The target is the DUF4258 domain-containing protein from a member of the Patescibacteria group, and the binder is a minibinder.

Target sequence: MKVVFTKHATKKFTDLKLLGVFLSRKKIFSIIDKPLRTDKSSDYPNVIACGELDQTHVILVVYKIEDDIITIITFFPGRKRRYLK

Starting binder sequence, the first reference: QSAISRKNLLDFLENVADAFFETVVKYLKRRIRRSGGGGGLSKAALKRLAREALEQFLEDAFSQLNAPPDPEIREAFRFLLEDEIDFLVDKLQ

Backbone model:
Amino acid sequence: MKVVFTKHATKKFTDLKLLGVFLSRKKIFSIIDKPLRTDKSSDYPNVIACGELDQTHVILVVYKIEDDIITIITFFPGRKRRYLK
Amino acid sequence: QSAISRKNLLDFLENVADAFFETVVKYLKRRIRRSGGGGGLSKAALKRLAREALEQFLEDAFSQLNAPPDPEIREAFRFLLEDEIDFLVDKLQ
Repeated sequence: MKVVFTKHATKKFTDLKLLGVFLSRKKIFSIIDKPLRTDKSSDYPNVIACGELDQTHVILVVYKIEDDIITIITFFPGRKRRYLK
Repeated sequence: QSAISRKNLLDFLENVADAFFETVVKYLKRRIRRSGGGGGLSKAALKRLAREALEQFLEDAFSQLNAPPDPEIREAFRFLLEDEIDFLVDKLQ
């Protein structure tokens, strides 16, 4: 299955790096593959995958699947307290 | 005043984001649930309101710094929060 990033999502790597958050495309793929949580209903047809960033933070990845293509729409860090409770 | 260390800036920005979202998102949820006579605000209108609140909030937060961050860092933080706003508004019932 092919994975593509929107222009917005591609820019997020640079923006997050400026804020001291270092992520790779491989990390985003791993979160989609083995998420801590998945929400398939709140932003349908988009899927929201939650993965671990560090001891106190997660990364939320918003993506959709159309015609065997996974499109990464965006992703952002958040505190575990807000998103895993 | 020397520049804020990168770690201290990140800690400050994360606390700012937490305060913003706990206050503003709860307020927006109340507006939707308590809007009785005029119908509920659209998700687009809520995103617009939240973004206006974000601009004022960032102005206030960054005015507290003796050495404000580079404009690129400020814009990166704004983009991060705008994405989170869109996500949270889309989850509102």

All structures and all effects on binding reported here were computed; none was measured.

## Mutant E84N

Binding verdict, E84N in the binder: predicted to be plainly worsened. E84, on binder helix 3, packed against target F76 and Y83, hydrogen-bonded to Y83 and formed a salt bridge with target R82. The mutant's pose was too uncertain to show what N84 touched. Asparagine is neutral, so loss of the charge pairing with R82 probably contributed. The reference kept E84.

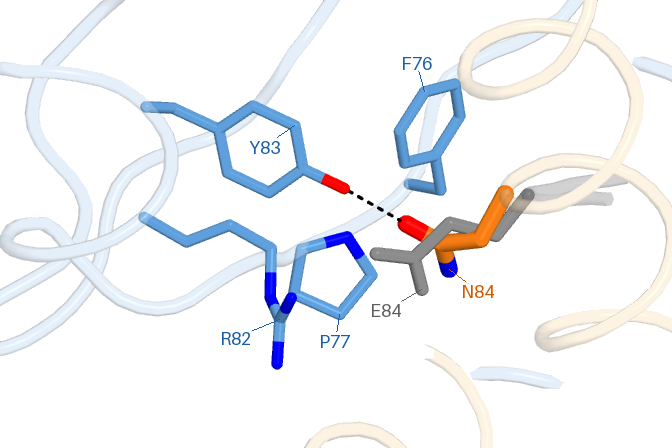
Close-up of E84N near target F76, P77, R82 and Y83, with the old side chain gray, the new one orange and the target blue. In every panel, a dashed line is a polar contact in that particular model; the text follows the consensus of the predictions, so the two can differ.

## Mutant D18L, F21H

Relative to the reference, D18L and F21H together made the binder a much poorer predicted binder of the target. Both sites are on binder helix 1. D18 packed on target R79 and formed salt bridges with R79 and R82, while F21 packed on R82. No dependable pose was obtained for the pair. Leucine cannot pair with the arginines' charge, a likely part of the loss, though F21H was not tested separately. Neither edit was kept.

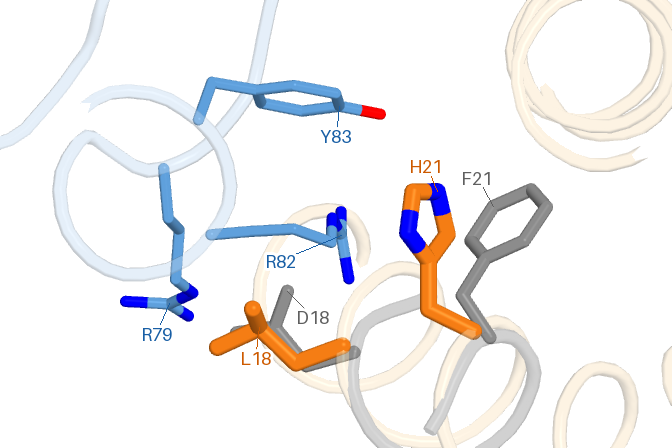
Close-up of D18L and F21H near target R79, R82 and Y83, with the mutant laid onto the earlier design's pose.

## Mutant D18Y, K91F

When D18Y and K91F were introduced into the reference, predicted binding to the target declined sharply. D18 held its salt bridges with target R79 and R82, and K91, on helix 3, held one with target D39. The new contacts could not be read with confidence. Both edits replaced a charged side chain with an uncharged aromatic one, so lost charge pairing is a plausible cause; the shares of the two edits are unknown. The reference was unchanged.

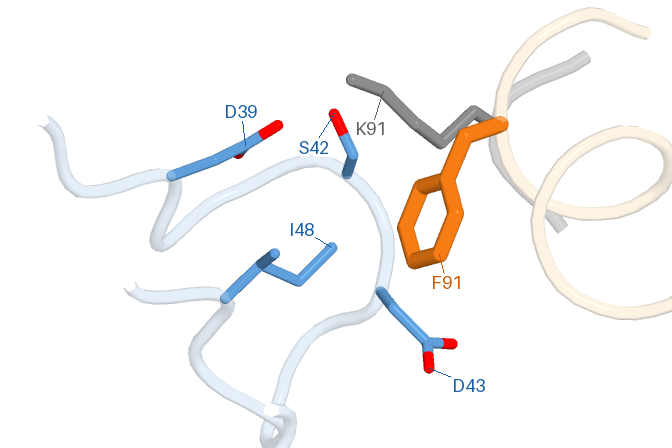
Close-up of K91F near target D39, S42, D43 and I48.

## Mutant F87Y

With F87Y in the binder, the complex with the target was predicted to be more stable, by a plain margin. F87, on helix 3, packed on target I48, L60, F76 and Y83, and Y87 packed on the same four residues. Tyrosine keeps the aromatic ring and adds a polar hydroxyl, which this site evidently tolerated in the model. The listed contacts do not explain the gain: the only other change was that D18 no longer packed on R79. F87Y was carried forward into the new reference.

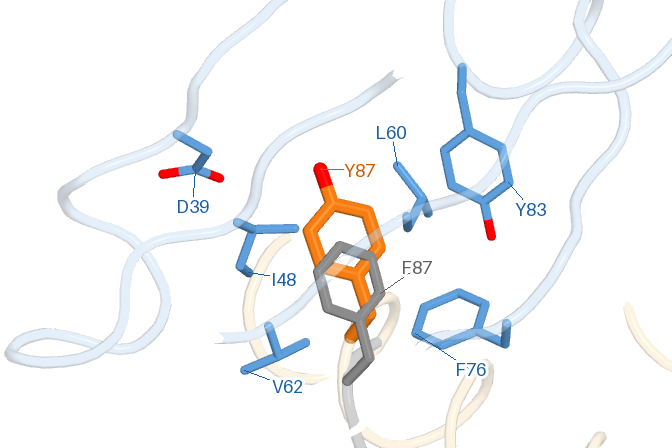
Close-up of F87Y near target D39, I48, L60, V62, F76 and Y83.

## Mutant E72H, A76D, F79L, E84P

Binding verdict, E72H, A76D, F79L and E84P in the binder: predicted to be far worse. All four sites lie on helix 3. E72 only grazed target L18, A76 packed on D15 and L19, F79 packed on K11, and E84 bonded to R82 and Y83. The mutant's interface could not be resolved. A76D placed a negative charge where alanine had met target D15, and proline tends to disrupt helices; either could have contributed, but the edits were not separated. All four were dropped.

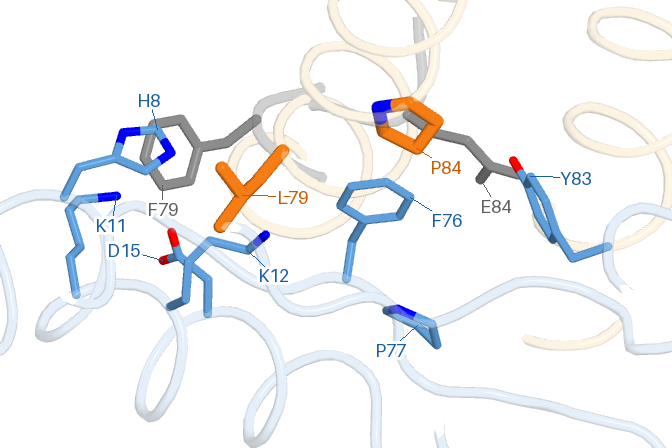
Close-up of E84P and F79L near target H8, K11, K12, D15, F76, P77 and Y83, with the mutant laid onto the earlier design's pose.

## Mutant L10V, E84Q

Relative to the reference, L10V and E84Q made the binder a plainly poorer predicted binder of the target. V10, on helix 1, still packed on target L19. Q84 kept its packing on F76 and its hydrogen bond to Y83, and gained one to the backbone of P77, but lost the salt bridge with R82 and the packing on Y83. Nearby, R6 newly packed on L18 and L19, N15 hydrogen-bonded to R79, and E14 stopped packing on R79. Glutamine's missing charge probably mattered more than its new hydrogen bond, although L10V may have contributed. The reference stood.

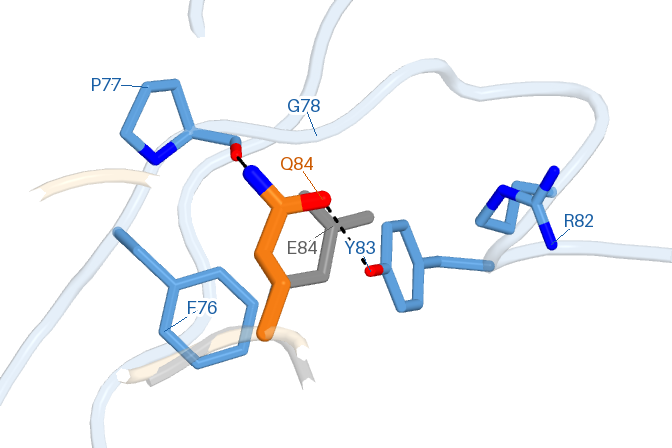
Close-up of E84Q near target F76, P77, G78, R82 and Y83.

## Mutant R6Q, D83N, Y87V, D90N

When R6Q, D83N, Y87V and D90N were introduced into the reference, predicted binding to the target fell sharply. R6 had hydrogen-bonded to the backbone of target K17 and L18. D83 had bonded to H8 and T74 and formed a salt bridge with K12. Y87 had packed on I48, L60, F76 and Y83, and D90 had lain against S42 and D43, close to the like charge of D43. The new contacts were indeterminate. Losing the D83 charge and the Y87 ring plausibly outweighed any relief at D90, but this was not isolated. None of the edits was retained.

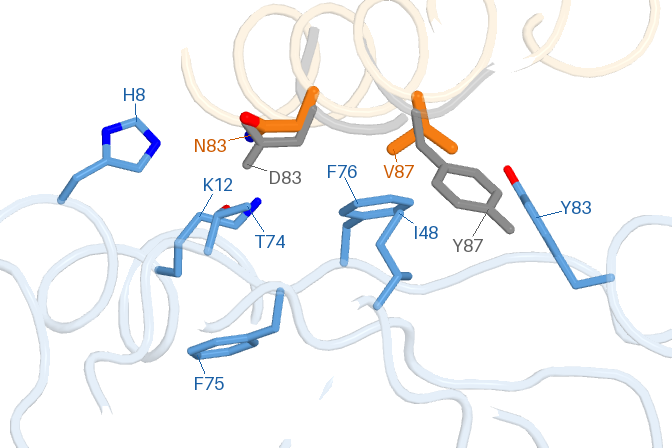
Close-up of D83N and Y87V near target H8, K12, I48, T74, F75, F76 and Y83.

## Mutant L10D, E84F

With L10D and E84F in the binder, the complex with the target was predicted to be far less stable. L10 had packed on target L19; E84 had paired with R82 and hydrogen-bonded to Y83. The mutant gave no trustworthy pose. A charged aspartate suits a leucine neighbor poorly, and phenylalanine cannot pair with R82, so both edits may have hurt. L10 and E84 remained in the reference.

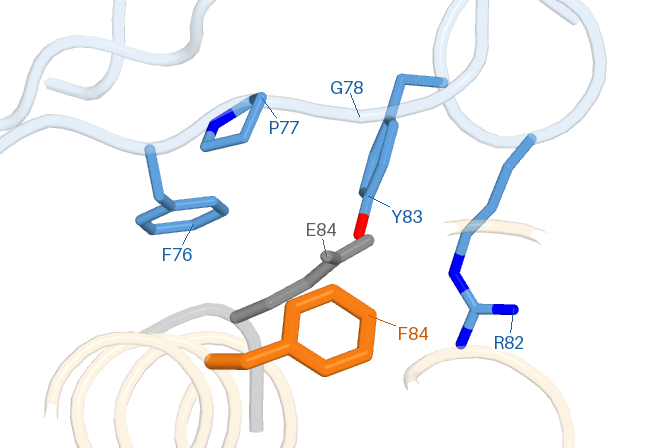
Close-up of E84F near target F76, P77, G78, R82 and Y83.

## Mutant E14Q, E84K

Binding verdict, E14Q and E84K in the binder: predicted to be far worse. E14, on helix 1, hydrogen-bonded to target H57 and both packed on and formed a salt bridge with R79. E84 served R82 and Y83. The mutant's contacts were unclear. Lysine would bring positive charge towards R82, a likely source of repulsion, while glutamine would give up the charge facing R79. Both edits were discarded.

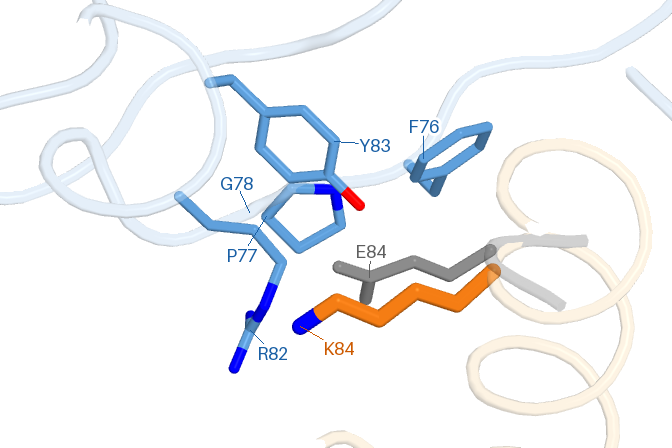
Close-up of E84K near target F76, P77, G78, R82 and Y83, with the mutant laid onto the earlier design's pose.

## Mutant I73M, A76H

Relative to the reference, I73M and A76H made the binder a much poorer predicted binder of the target. On helix 3, I73 only skimmed target L19, while A76 packed on D15 and L19. The model did not settle on a usable pose. Histidine is much larger than alanine, so crowding at position 76 is a reasonable suspicion, not a demonstrated cause. The reference was left as it was.

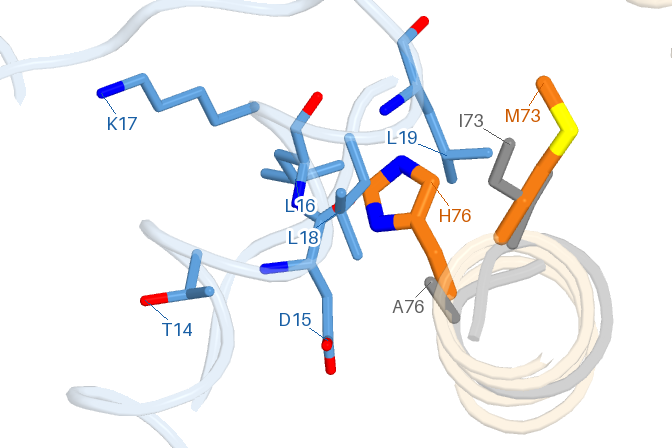
Close-up of A76H and I73M near target T14, D15, L16, K17, L18 and L19, with the mutant laid onto the earlier design's pose.

## Mutant E22Y, L88I, D90E, K91R

When E22Y, L88I, D90E and K91R were introduced into the reference, predicted binding to the target declined greatly. E22, on helix 1, lightly met target R82. On helix 3, L88 packed on Y83, D90 on S42 and D43, and K91 paired with D39. No new contacts could be assigned. D90E kept a negative charge near D43 and K91R kept a positive one near D39, so charge alone does not explain the size of the loss. All four edits were rejected.

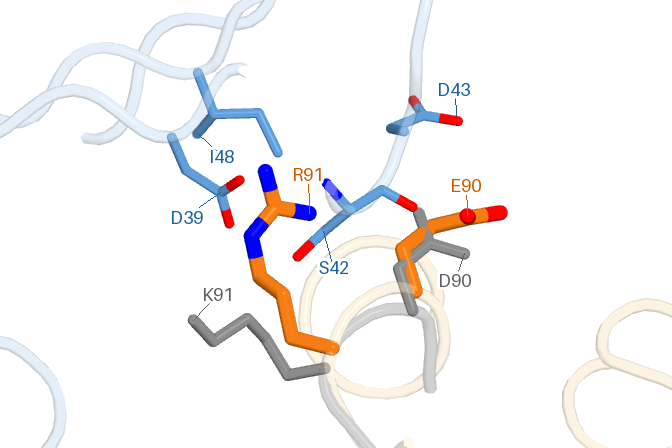
Close-up of K91R and D90E near target D39, S42, D43 and I48, with the mutant laid onto the earlier design's pose.

## Mutant L80V, D83Y, E84F, Y87K

With L80V, D83Y, E84F and Y87K in the binder, the complex with the target was predicted to be far less stable. These helix 3 sites formed a connected patch: L80 packed on target L16, L19, F76 and P77, D83 bonded to H8, T74 and K12, E84 to R82 and Y83, and Y87 packed on I48, L60, F76 and Y83. The mutant's pose was unreliable. Removing two acids and an aromatic ring probably hurt, but no single edit can be blamed. The patch was left intact.

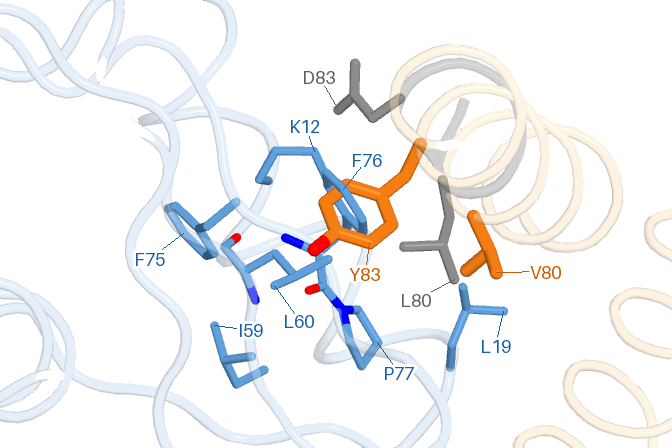
Close-up of D83Y and L80V near target K12, L19, I59, L60, F75, F76 and P77, with the mutant laid onto the earlier design's pose.

## Mutant D18E, L88R

Binding verdict, D18E and L88R in the binder: predicted to be plainly worsened. E18 kept the salt bridge with target R79 but lost the one with R82. R88 held no steady contact, whereas L88 had packed on Y83. L10 moved from L19 to V21, H57 and P77, and L80 lost F76 and P77. Replacing a greasy leucine with a charged arginine probably weakened the packing, though the longer acid at 18 may also have mattered. D18 and L88 stayed.

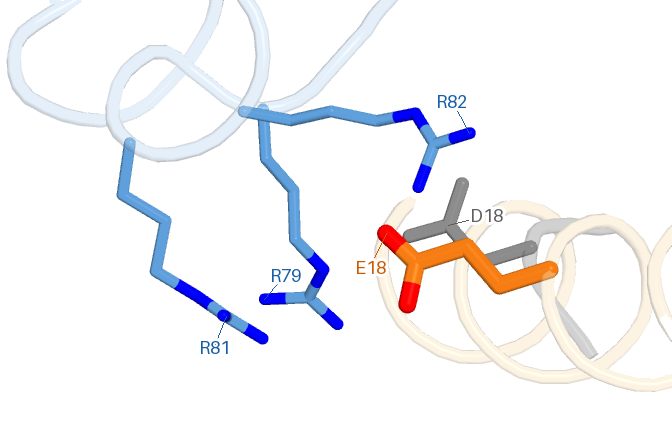
Close-up of D18E near target R79, R81 and R82, with the old binder laid onto the new pose.

## Mutant F21I, A76K, F79W, E84D

Relative to the reference, F21I, A76K, F79W and E84D made the binder a much poorer predicted binder of the target. F21 had packed on target R82, A76 on D15 and L19, and F79 on K11, while E84 had bonded to R82 and Y83. The new interface could not be defined. E84D preserved the charge on a shorter side chain, so loss of charge there is not the explanation; the bulkier residues at 76 and 79 are possible causes. Nothing was carried forward.

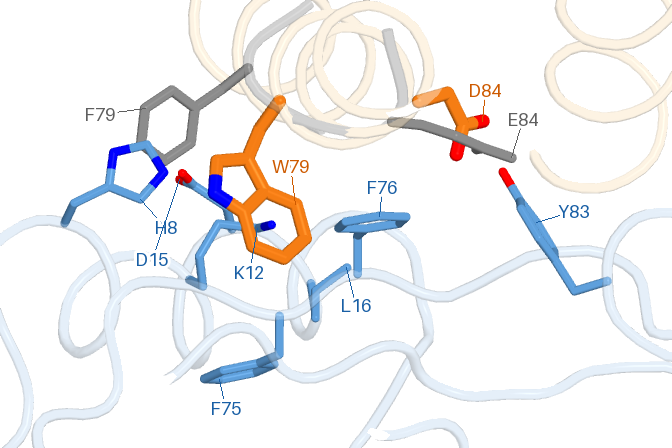
Close-up of E84D and F79W near target H8, K12, D15, L16, F75, F76 and Y83, with the mutant laid onto the earlier design's pose.

## Mutant F79S, D90A

When F79S and D90A were introduced into the reference, predicted binding to the target improved greatly. F79 had packed on target K11; S79 made only light contact with H8, K12 and D15. A90 still packed on S42 and D43, but without the negative charge that had faced D43. Relief of that repulsion probably helped, though the share due to F79S is unknown. On helix 1, E14 gained packing on H57, D18 packed on R79, and N15 hydrogen-bonded to R79; L80 lost L16. Both edits entered the new reference.

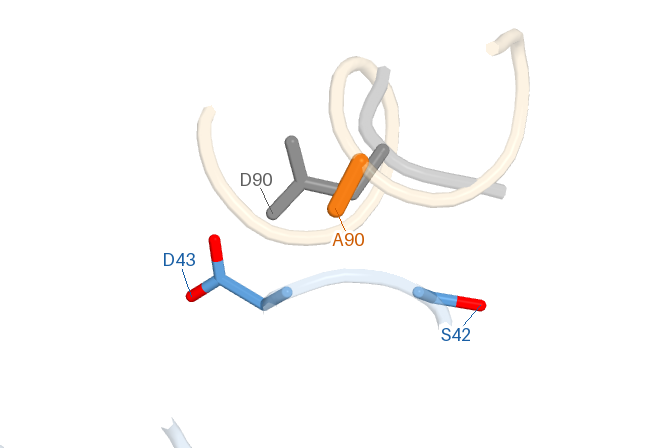
Close-up of D90A near target S42 and D43.

## Mutant E14L, D83E, E84A, A90V

With E14L, D83E, E84A and A90V in the binder, the complex with the target was predicted to be far less stable. L14 packed on target H57 but lost its hydrogen bond and every contact with R79. E83 kept D83's contacts with H8, K12, T74 and F76. A84 merely brushed F76, losing R82 and Y83, and V90 packed on S42 but no longer on D43. L10 gained V21 and F21 gained R82, while L80 lost L19 and K43 lost a hydrogen bond to the backbone of S42. The lost polar contacts at 14 and 84 are the likeliest explanation. The reference did not change.

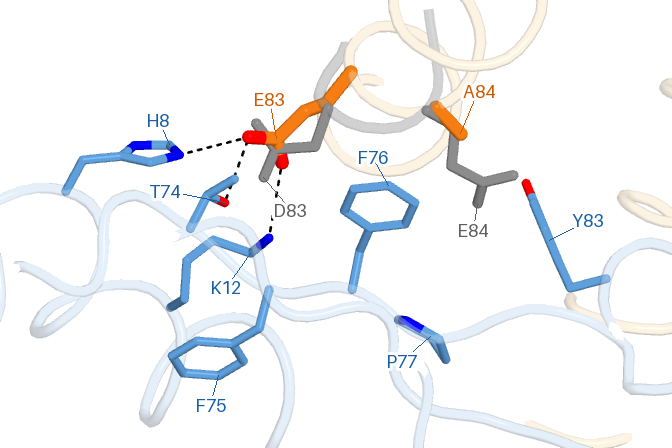
Close-up of D83E and E84A near target H8, K12, T74, F75, F76, P77 and Y83.

## Mutant D11A, E14H, N15D, E75K

Binding verdict, D11A, E14H, N15D and E75K in the binder: predicted to be plainly improved. On helix 1, A11 made a backbone hydrogen bond to target R79. H14 kept its hydrogen bond to H57, added one to the backbone of P77, and packed on H57, P77, G78 and R79. D15 exchanged a hydrogen bond with R79 for a salt bridge. K75, on helix 3, made no steady contact, as before. L9 gained L19 and L10 gained H57 and P77, whereas D18 lost packing on R79, A76 lost L19, and E84 lost its salt bridge with R82. The new contacts around P77 and R79 probably outweighed these losses, with the credit shared. All four edits were adopted.

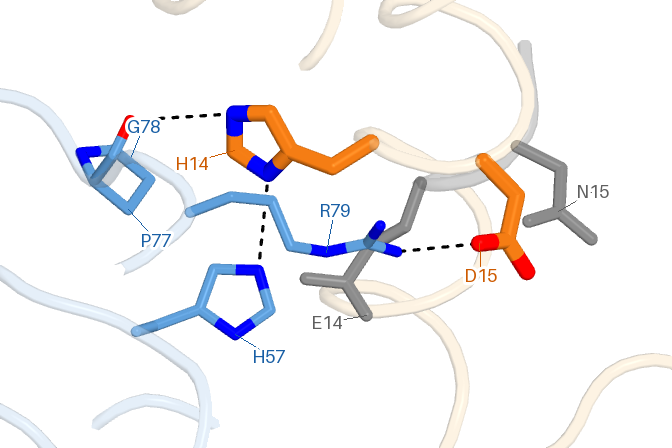
Close-up of E14H and N15D near target H57, P77, G78 and R79.

## Final design

This last mutant was the best design overall, predicted to bind far better than the starting one. It carried F87Y, F79S, D90A, D11A, E14H, N15D and E75K.

Final binder sequence: QSAISRKNLLAFLHDVADAFFETVVKYLKRRIRRSGGGGGLSKAALKRLAREALEQFLEDAFSQLNAPPDPEIRKAFRSLLEDEIDYLVAKLQ

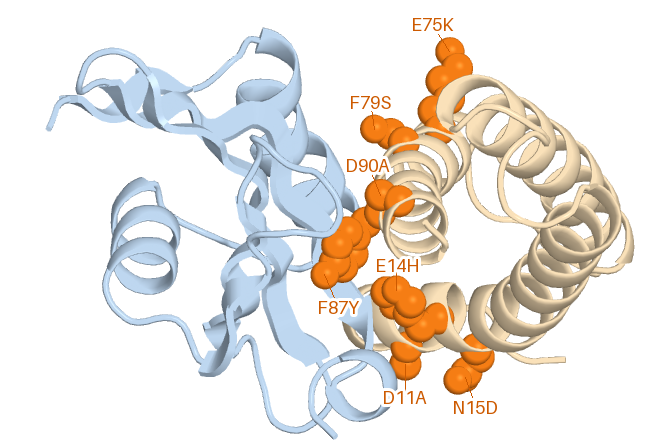
The whole final complex, with the target pale blue, the binder pale orange and the side chains that differ from the start shown as orange spheres.

## What this target favors in a binder

The predictions favor two binder helices with different roles. Helix 1 should offer acids to the target's arginines: D18 to R79, R81 and R82, and D15 to R79. Every replacement of D18 lost, though always alongside another edit. At 14, histidine suited H57 and P77 within a winning group, while glutamine and leucine appeared in losing ones.

Helix 3 should combine packing with selected polar contacts. L80 covers L16, L19, F76 and P77, and L88 meets Y83. D83 serves H8, K12 and T74. Aromatic Y87 packs on I48, F76 and Y83, and in the final model also hydrogen-bonds to D39; F87Y is the one gain isolated to a single edit. E84 is best left alone: every replacement lost, and E84N did so by itself, even though the final model retains only its contacts with F76 and Y83.

Small residues are favored at 76 against D15 and L18, at 79 near K12 and D15, and at 90 beside D43, though these lessons rest on combined edits. The predictions advise against negative charge facing D43, positive charge facing R82, and bulk or charge at position 76.